# Fitting a nanobody to the face of an Ig-like domain

The binder covers a patch of β-strands and adjoining loops on the FlgD/Vpr Ig-like domain-containing protein of a Poribacteria bacterium. All structures and outcomes here come from computation, not from experiment.

Target sequence: MSVHITPKTIQKWIDIAHTADDGSLTFRRGIANLETLLAILAPAETALLPNYPNPFNPETWIPYHLAHAADVTVAIYDTKGAPVRLLDLGHQSAGYYTDRAKAAYWDGRNDSGELVTSGIYFYQLHAGNYTALRRMVILK

Starting nanobody: QLQLVESGGGLVQAGGSLRLSCTASGSYAEAGWFRQGPGKEREFVAYIFVAWDLTYYADSVKGRFTISRDNAKNTLYLQMNSLKSEDTAVYYCAAKRSIFDDDDVWGKGTRVTVSS

Predicted starting complex, target first:
């Protein structure tokens, strides 16, 4: 039976190990080894990636990497910087949020549930103290 | 040009509270508080994005500090509770007029000293 080791699983093991920590050098080395493995598997940097598809109609996926666990949001603005949509993704562990099951999803609707018009929009990732802004295009 | 003026710093005993204010000469899209302790680099404390009043905090201040603002007065606040000696620093207000601006506008800072 194979085991798929992911950053999420390793973080879970670290969290459990901290609960059981007896302060010994052996136990602390075990935690340090898990943290080293997490660093190998997790992204080195938090980053906002290009959305796909782009251009899109009406939906797109907004991929990102998290180097550390964080509360994550994606804020969408129009060209005047006016708010269009807030995507609250909640607290997330370090990892790669790139495939359609994990990336942020936008259905092309504003906060009122209305489809927005064709044009240029901006999406801003907030992950802890990390922020980044990218441009995307709706072409209907 | 946007100008920021901090106030409310001072001397306070550990466990005490203090509220900092930052009055802006105009509107902004995002703003926050940063601090620089003795011999340390400047660090993020708390930040707010105006559009949805979306707030973020450094782990070291979560649960103790609250950022807020008065829309009508373009004034940003930092309520600091349960102060520790580690919170001793010069506190700076910073803001961007637009989400598209690359550079923050900075105030001159206000000193907070937490005594044991």
């Amino acid at each position: 039976m194979s085991v798929h080791i992911t950053p999420k699983t390793i973080q879970k093991w670290i969290d459990i190990a901290h609960t059981a920590d007896d302060g010994s050098l052996t136990f602390r080395r075990g935690i340090a080894n898990l943290e080293t493995l997490l660093a190998i598997l997790a992204p080195a940097e938090t980053a906002l990636l290009p959305n796909y598809p782009n251009p899109f109609n009406p939906e797109t996926w907004i991929p990102y990497h998290l180097a550390h666990a964080a509360d994550v949001t994606v804020a969408i603005y129009d060209t005047k910087g006016a708010p269009v949509r807030l995507l609250d993704l909640g607290h997330q562990s370090a990892g790669y949020y790139t495939d359609r099951a994990k990336a942020a999803y936008w259905d092309g609707r504003n906060d009122s549930g209305e489809l927005v018009t064709s044009g240029i929009y901006f999406y801003q990732l907030h992950a802890g103290n990390y922020t980044a802004l990218r441009r995307m295009v709706i072409l209907k | 040009q946007l100008q920021l003026v901090e106030s409310g710093g001072g001397l306070v005993q550990a466990g005490g509270s203090l509220r900092l204010s930052c009055t802006a000469s105009g509107s902004y899209a995002e703003a926050g508080w940063f601090r620089q302790g003795p011999g340390k680099e400047r660090e993020f404390v708390a930040y707010i994005f105006v559009a949805w009043d979306l707030t973020y905090y450094a782990d070291s201040v979560k649960g103790r500090f609250t950022i807020s603002r008065d829309n009508a007065k373009n004034t940003l606040y930092l309520q600091m509770n349960s102060l520790k000696s580690e919170d001793t620093a010069v506190y700076y207000c910073a803001a961007k007029r637009s989400i598209f601006d690359d550079d923050d506008v900075w105030g001159k800072g206000t000193r907070v000293t937490v005594s044991s």

Numbering is sequential along each chain, not an antibody scheme. Each step makes one replacement in the best design so far and is compared with that design.

## The binder's CDR2 and CDR3 loops

Problem: Binder Phe49, in CDR2, rests against target His126. What does F49L do?

Solution: The calculation favors it, and it is carried forward. Leu49 keeps the contact, and binder Glu30 gains a hydrogen bond to the same histidine. The smaller side chain may leave room for that pairing.

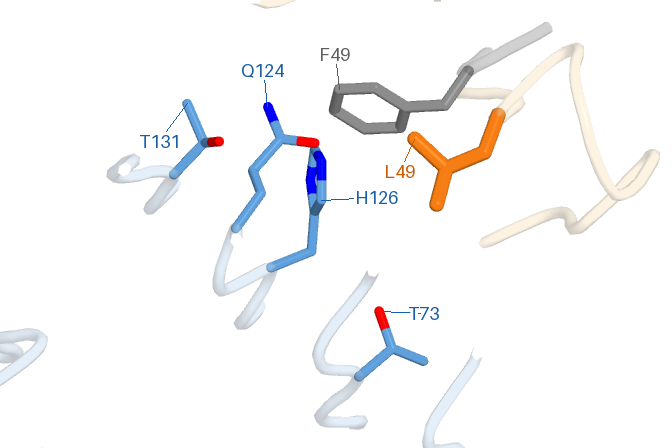
F49L, with the old side chain gray, the new one orange, and target Thr73, Gln124, His126 and Thr131 blue. These views use one predicted model apiece and draw its polar contacts as dashes; the text counts only contacts that most of the models share.

Problem: Binder Asp103, in CDR3, has no lasting contact with the target. How does D103S fare?

Solution: The prediction is essentially unchanged, so Asp103 stays. Serine finds no partner either, which probably explains the indifference.

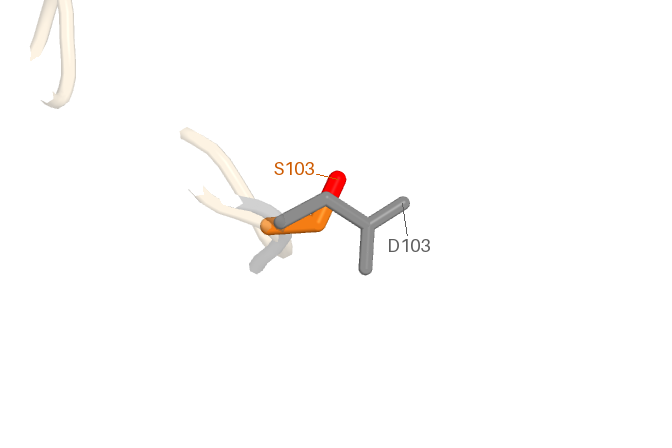
D103S, with no target residue near enough to draw.

Problem: Binder Ile99, also in CDR3, lies against target Tyr77. What happens with its isomer, in I99L?

Solution: It comes out far behind in the prediction and is dropped. No reliable pose emerges. Since size and hydrophobicity hardly change, the position of the branch likely matters.

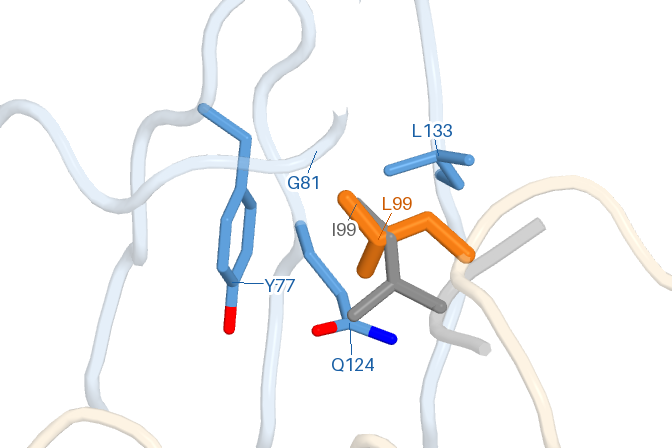
I99L beside target Tyr77, Gly81, Gln124 and Leu133.

Problem: What if I99F replaces the isoleucine on target Tyr77 with an aromatic ring?

Solution: This is strongly disfavored by the calculation, and Ile99 remains. The binder cannot be placed with confidence, perhaps because the ring is too bulky.

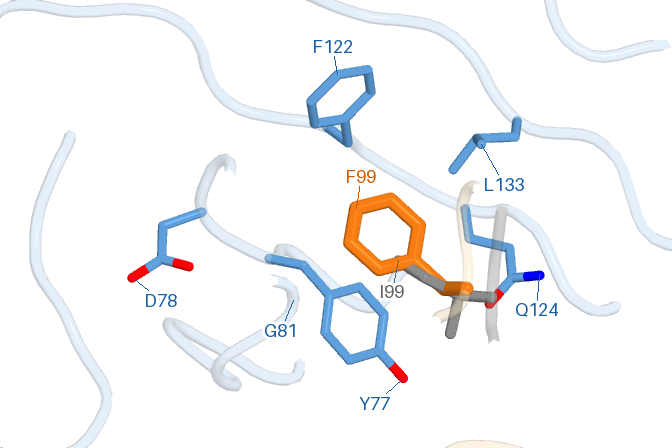
I99F among target Tyr77, Gly81, Phe122 and Leu133.

Problem: Back in CDR2, binder Leu54 touches target Leu86. What follows from L54T?

Solution: The replacement is computed to be favorable and is kept. Thr54 touches the same leucine, so contacts alone do not explain the gain. A smaller, more polar group may suit the neighborhood of target Thr73 and Asp88.

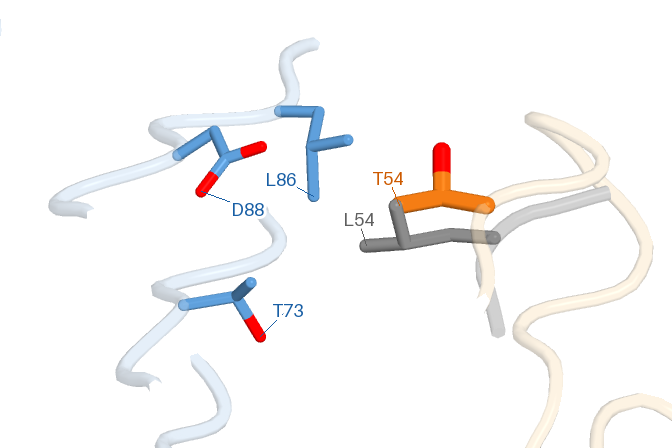
L54T near target Thr73, Leu86 and Asp88.

Problem: With Thr54 in the binder, its Ile99 meets both Tyr77 and Leu133 of the target. How does I99F fare in this setting?

Solution: It again comes out far behind and is discarded. This time Phe99 contacts target Tyr77, Gly81, Phe122 and Leu133, while binder Phe100 loses its hold on Gly81 and Leu133. The adjacent rings seem to compete for one patch.

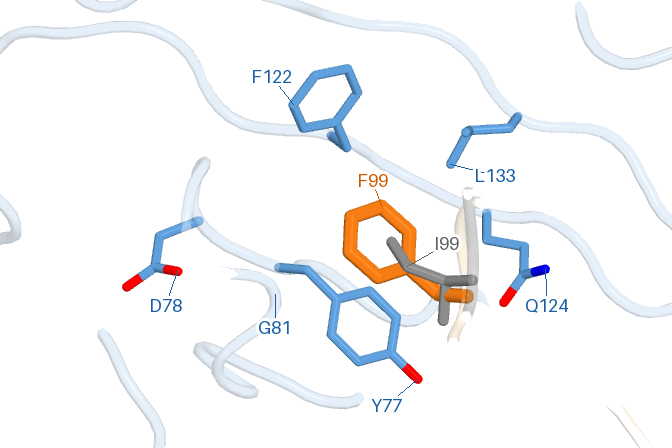
I99F in the Thr54 design, with target Tyr77, Gly81, Phe122 and Leu133.

Problem: Binder Thr54 sits against target Leu86. What is the effect of T54E?

Solution: The calculation strongly disfavors it, so threonine stays. There is no dependable pose to inspect, but glutamate could be repelled by nearby target Asp88.

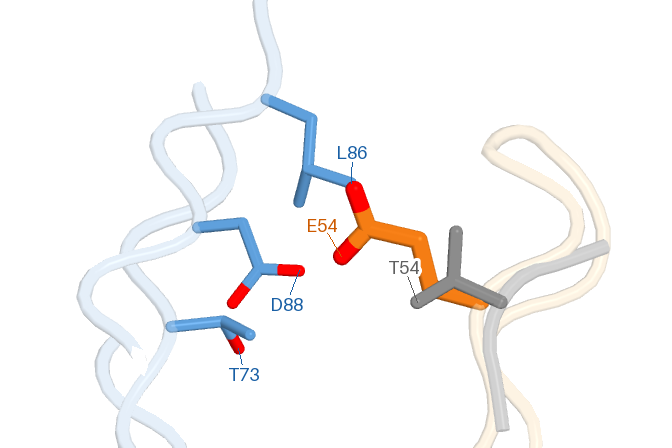
T54E laid onto the earlier design's pose, near target Thr73, Leu86 and Asp88.

## The strands around target His126

Problem: Binder Leu49 now only grazes target Thr73, Ala75, Leu86 and His126. How does L49D compare?

Solution: It is computed to be highly unfavorable and is set aside. No trustworthy pose results. Unlike leucine or phenylalanine, aspartate would probably pay heavily for shedding water in this partly nonpolar spot.

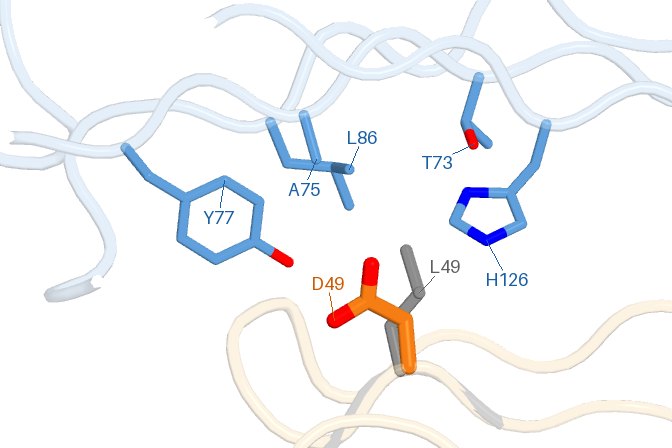
L49D laid onto the earlier design's pose, with target Thr73, Ala75, Tyr77, Leu86 and His126.

Problem: Binder Glu30, in CDR1, forms a hydrogen bond with target His126. What comes of shortening it by one carbon, in E30D?

Solution: This step comes out ahead in the prediction and becomes the best design so far. Asp30 merely brushes target Tyr77, Gln124 and His126. Elsewhere, binder Leu49 takes over from Thr54 against target Leu86, and binder Tyr56 gains a hydrogen bond to target Asp88. The benefit may lie in this resettling of the interface.

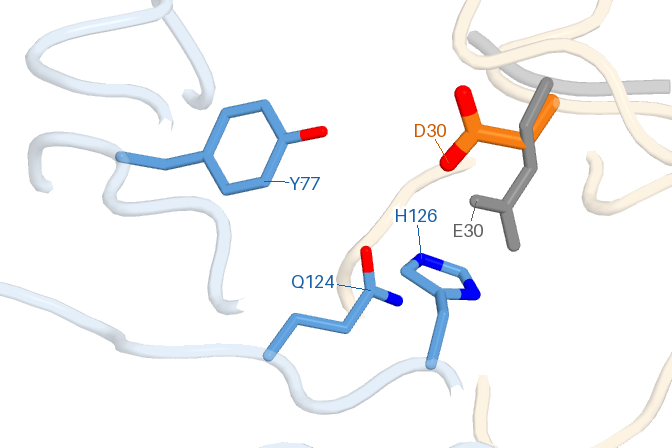
E30D beside target Tyr77, Gln124 and His126.

Problem: Binder Lys96, at the base of CDR3, makes only glancing contact with target Gln124 and Thr131. What does K96H do?

Solution: It falls far behind in the prediction, and Lys96 stays. The pose becomes uncertain, which such faint contacts do not explain. Lysine's charge or reach may support the binder's own loops.

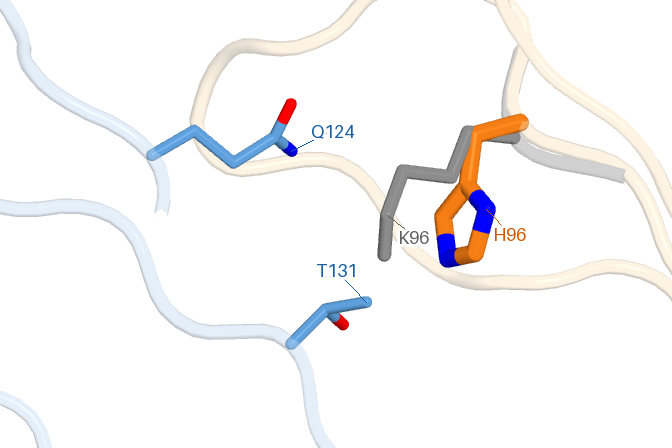
K96H laid onto the earlier design's pose, near target Gln124 and Thr131.

Problem: Binder Tyr56, just past CDR2, leans on target Thr73 and hydrogen-bonds to target Asp88. What about Y56N?

Solution: The two designs come out about level, so tyrosine is retained. Asn56 meets target Asp71, binder Lys62 hydrogen-bonds to target His91, and binder Thr54 replaces Leu49 against target Leu86. The new contacts plausibly offset those lost.

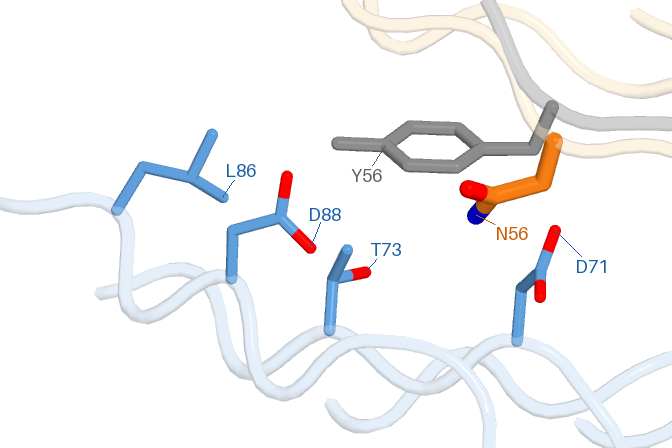
Y56N with target Asp71, Thr73, Leu86 and Asp88.

Problem: Binder Asp30 lightly touches target Tyr77, Gln124 and His126. What happens when D30S removes its charge?

Solution: The calculation disfavors the replacement, and it is not kept. Ser30 has no stable target contact, and binder Leu49 slips off target Leu86. The carboxylate may contribute electrostatically even without close contact.

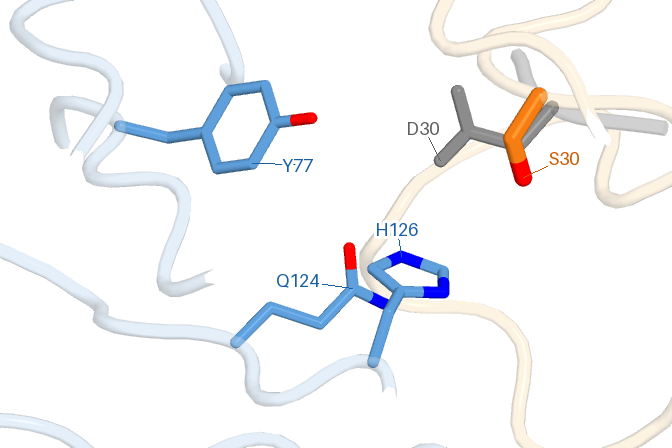
D30S near target Tyr77, Gln124 and His126.

## Both sides of target Tyr77

Problem: Binder Trp52, in CDR2, spreads over target Ala75, Tyr77, Pro83, Arg85 and Leu86 and hydrogen-bonds to target Asp111. How does W52F fare?

Solution: It is computed to be unfavorable, so Trp52 remains. Phe52 covers the same residues but lacks the indole NH that bonds to target Asp111, a likely cause. Binder Asp59 also approaches the like charge of target Asp71, binder Tyr56 loses its bond to target Asp88, and target Leu86 trades binder Leu49 for Thr54.

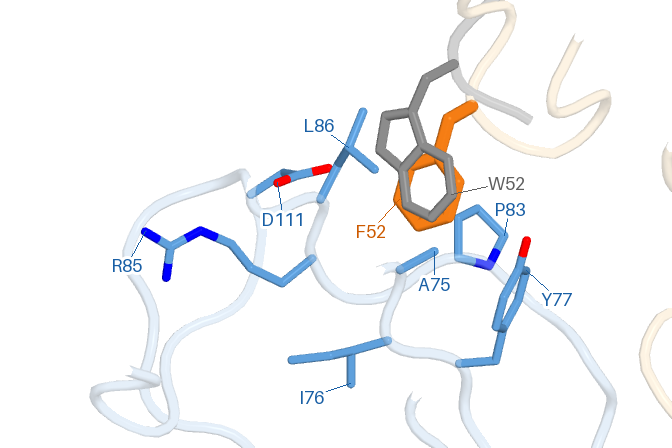
W52F among target Ala75, Tyr77, Pro83, Arg85, Leu86 and Asp111.

Problem: What if D30I puts a hydrophobic side chain where binder Asp30 skims target Tyr77, Gln124 and His126?

Solution: Isoleucine comes out behind, and aspartate stays. Ile30 just reaches target Gln124. Binder Tyr47 and Tyr56 gain hydrogen bonds to target His126 and Thr73, respectively, but binder Phe44 leaves target Gly128 and Asn129, and binder Leu49 leaves target Leu86. Of the side chains tried, a short acid seems to seat the binder best.

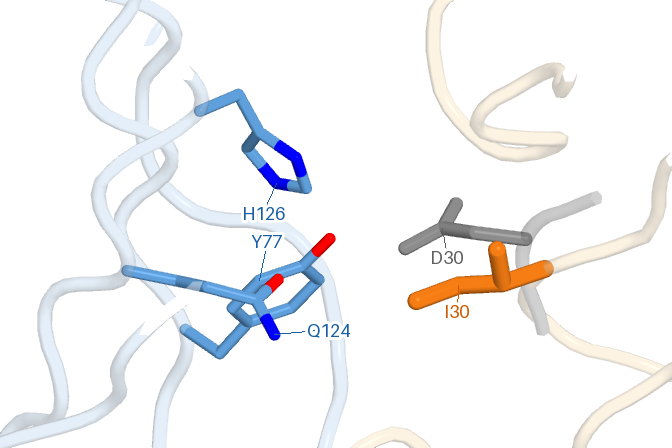
D30I beside target Tyr77, Gln124 and His126.

Problem: Binder Ala51, in CDR2, abuts target Pro83. What do the two extra methyl groups of A51V bring?

Solution: Valine is strongly disfavored by the calculation and is dropped. It still touches the proline, and binder Tyr47 gains a hydrogen bond to target His126, but binder Ile99 loses target Leu133. The added bulk may nudge CDR3 out of position.

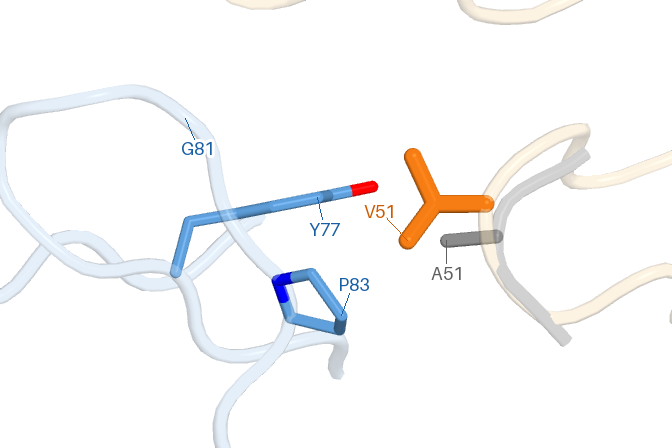
A51V near target Tyr77, Gly81 and Pro83.

## The whole interface

The best design overall carries F49L, L54T and E30D, and it comes out far ahead of the start, with a confidently predicted interface.

Final sequence: QLQLVESGGGLVQAGGSLRLSCTASGSYADAGWFRQGPGKEREFVAYILVAWDTTYYADSVKGRFTISRDNAKNTLYLQMNSLKSEDTAVYYCAAKRSIFDDDDVWGKGTRVTVSS

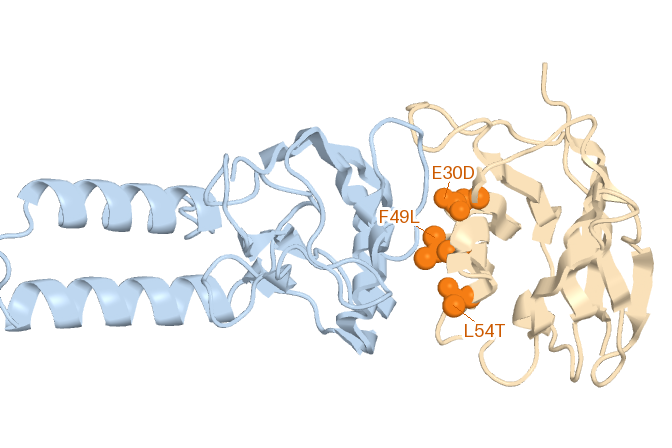
The final complex, with the target pale blue, the binder pale orange and the side chains changed by E30D, F49L and L54T as orange spheres.

The predictions favor a binder anchored by two hydrophobic groups. In CDR2, Trp52 covers the target surface around Tyr77 and Pro83 while bonding to target Asp111, with a small Ala51 beside it. In CDR3, β-branched Ile99 and aromatic Phe100 share the patch around target Gly81 and Leu133.

Over the strands, the calculation prefers a binder with aliphatic Leu49, small neutral Thr54, short acidic Asp30 and an unchanged Lys96. At the edges, binder Phe44 holds target Gly128 and Asn129, and binder Lys62 forms a salt bridge with target Asp71, though neither is varied here. Binder positions 56 and 103 tolerate the polar replacements tried.

For the binder, the predictions argue against acids at 49 or 54, extra bulk at 51, leucine or phenylalanine at 99, histidine at 96, and giving up either the charge at 30 or the hydrogen-bond donor at 52.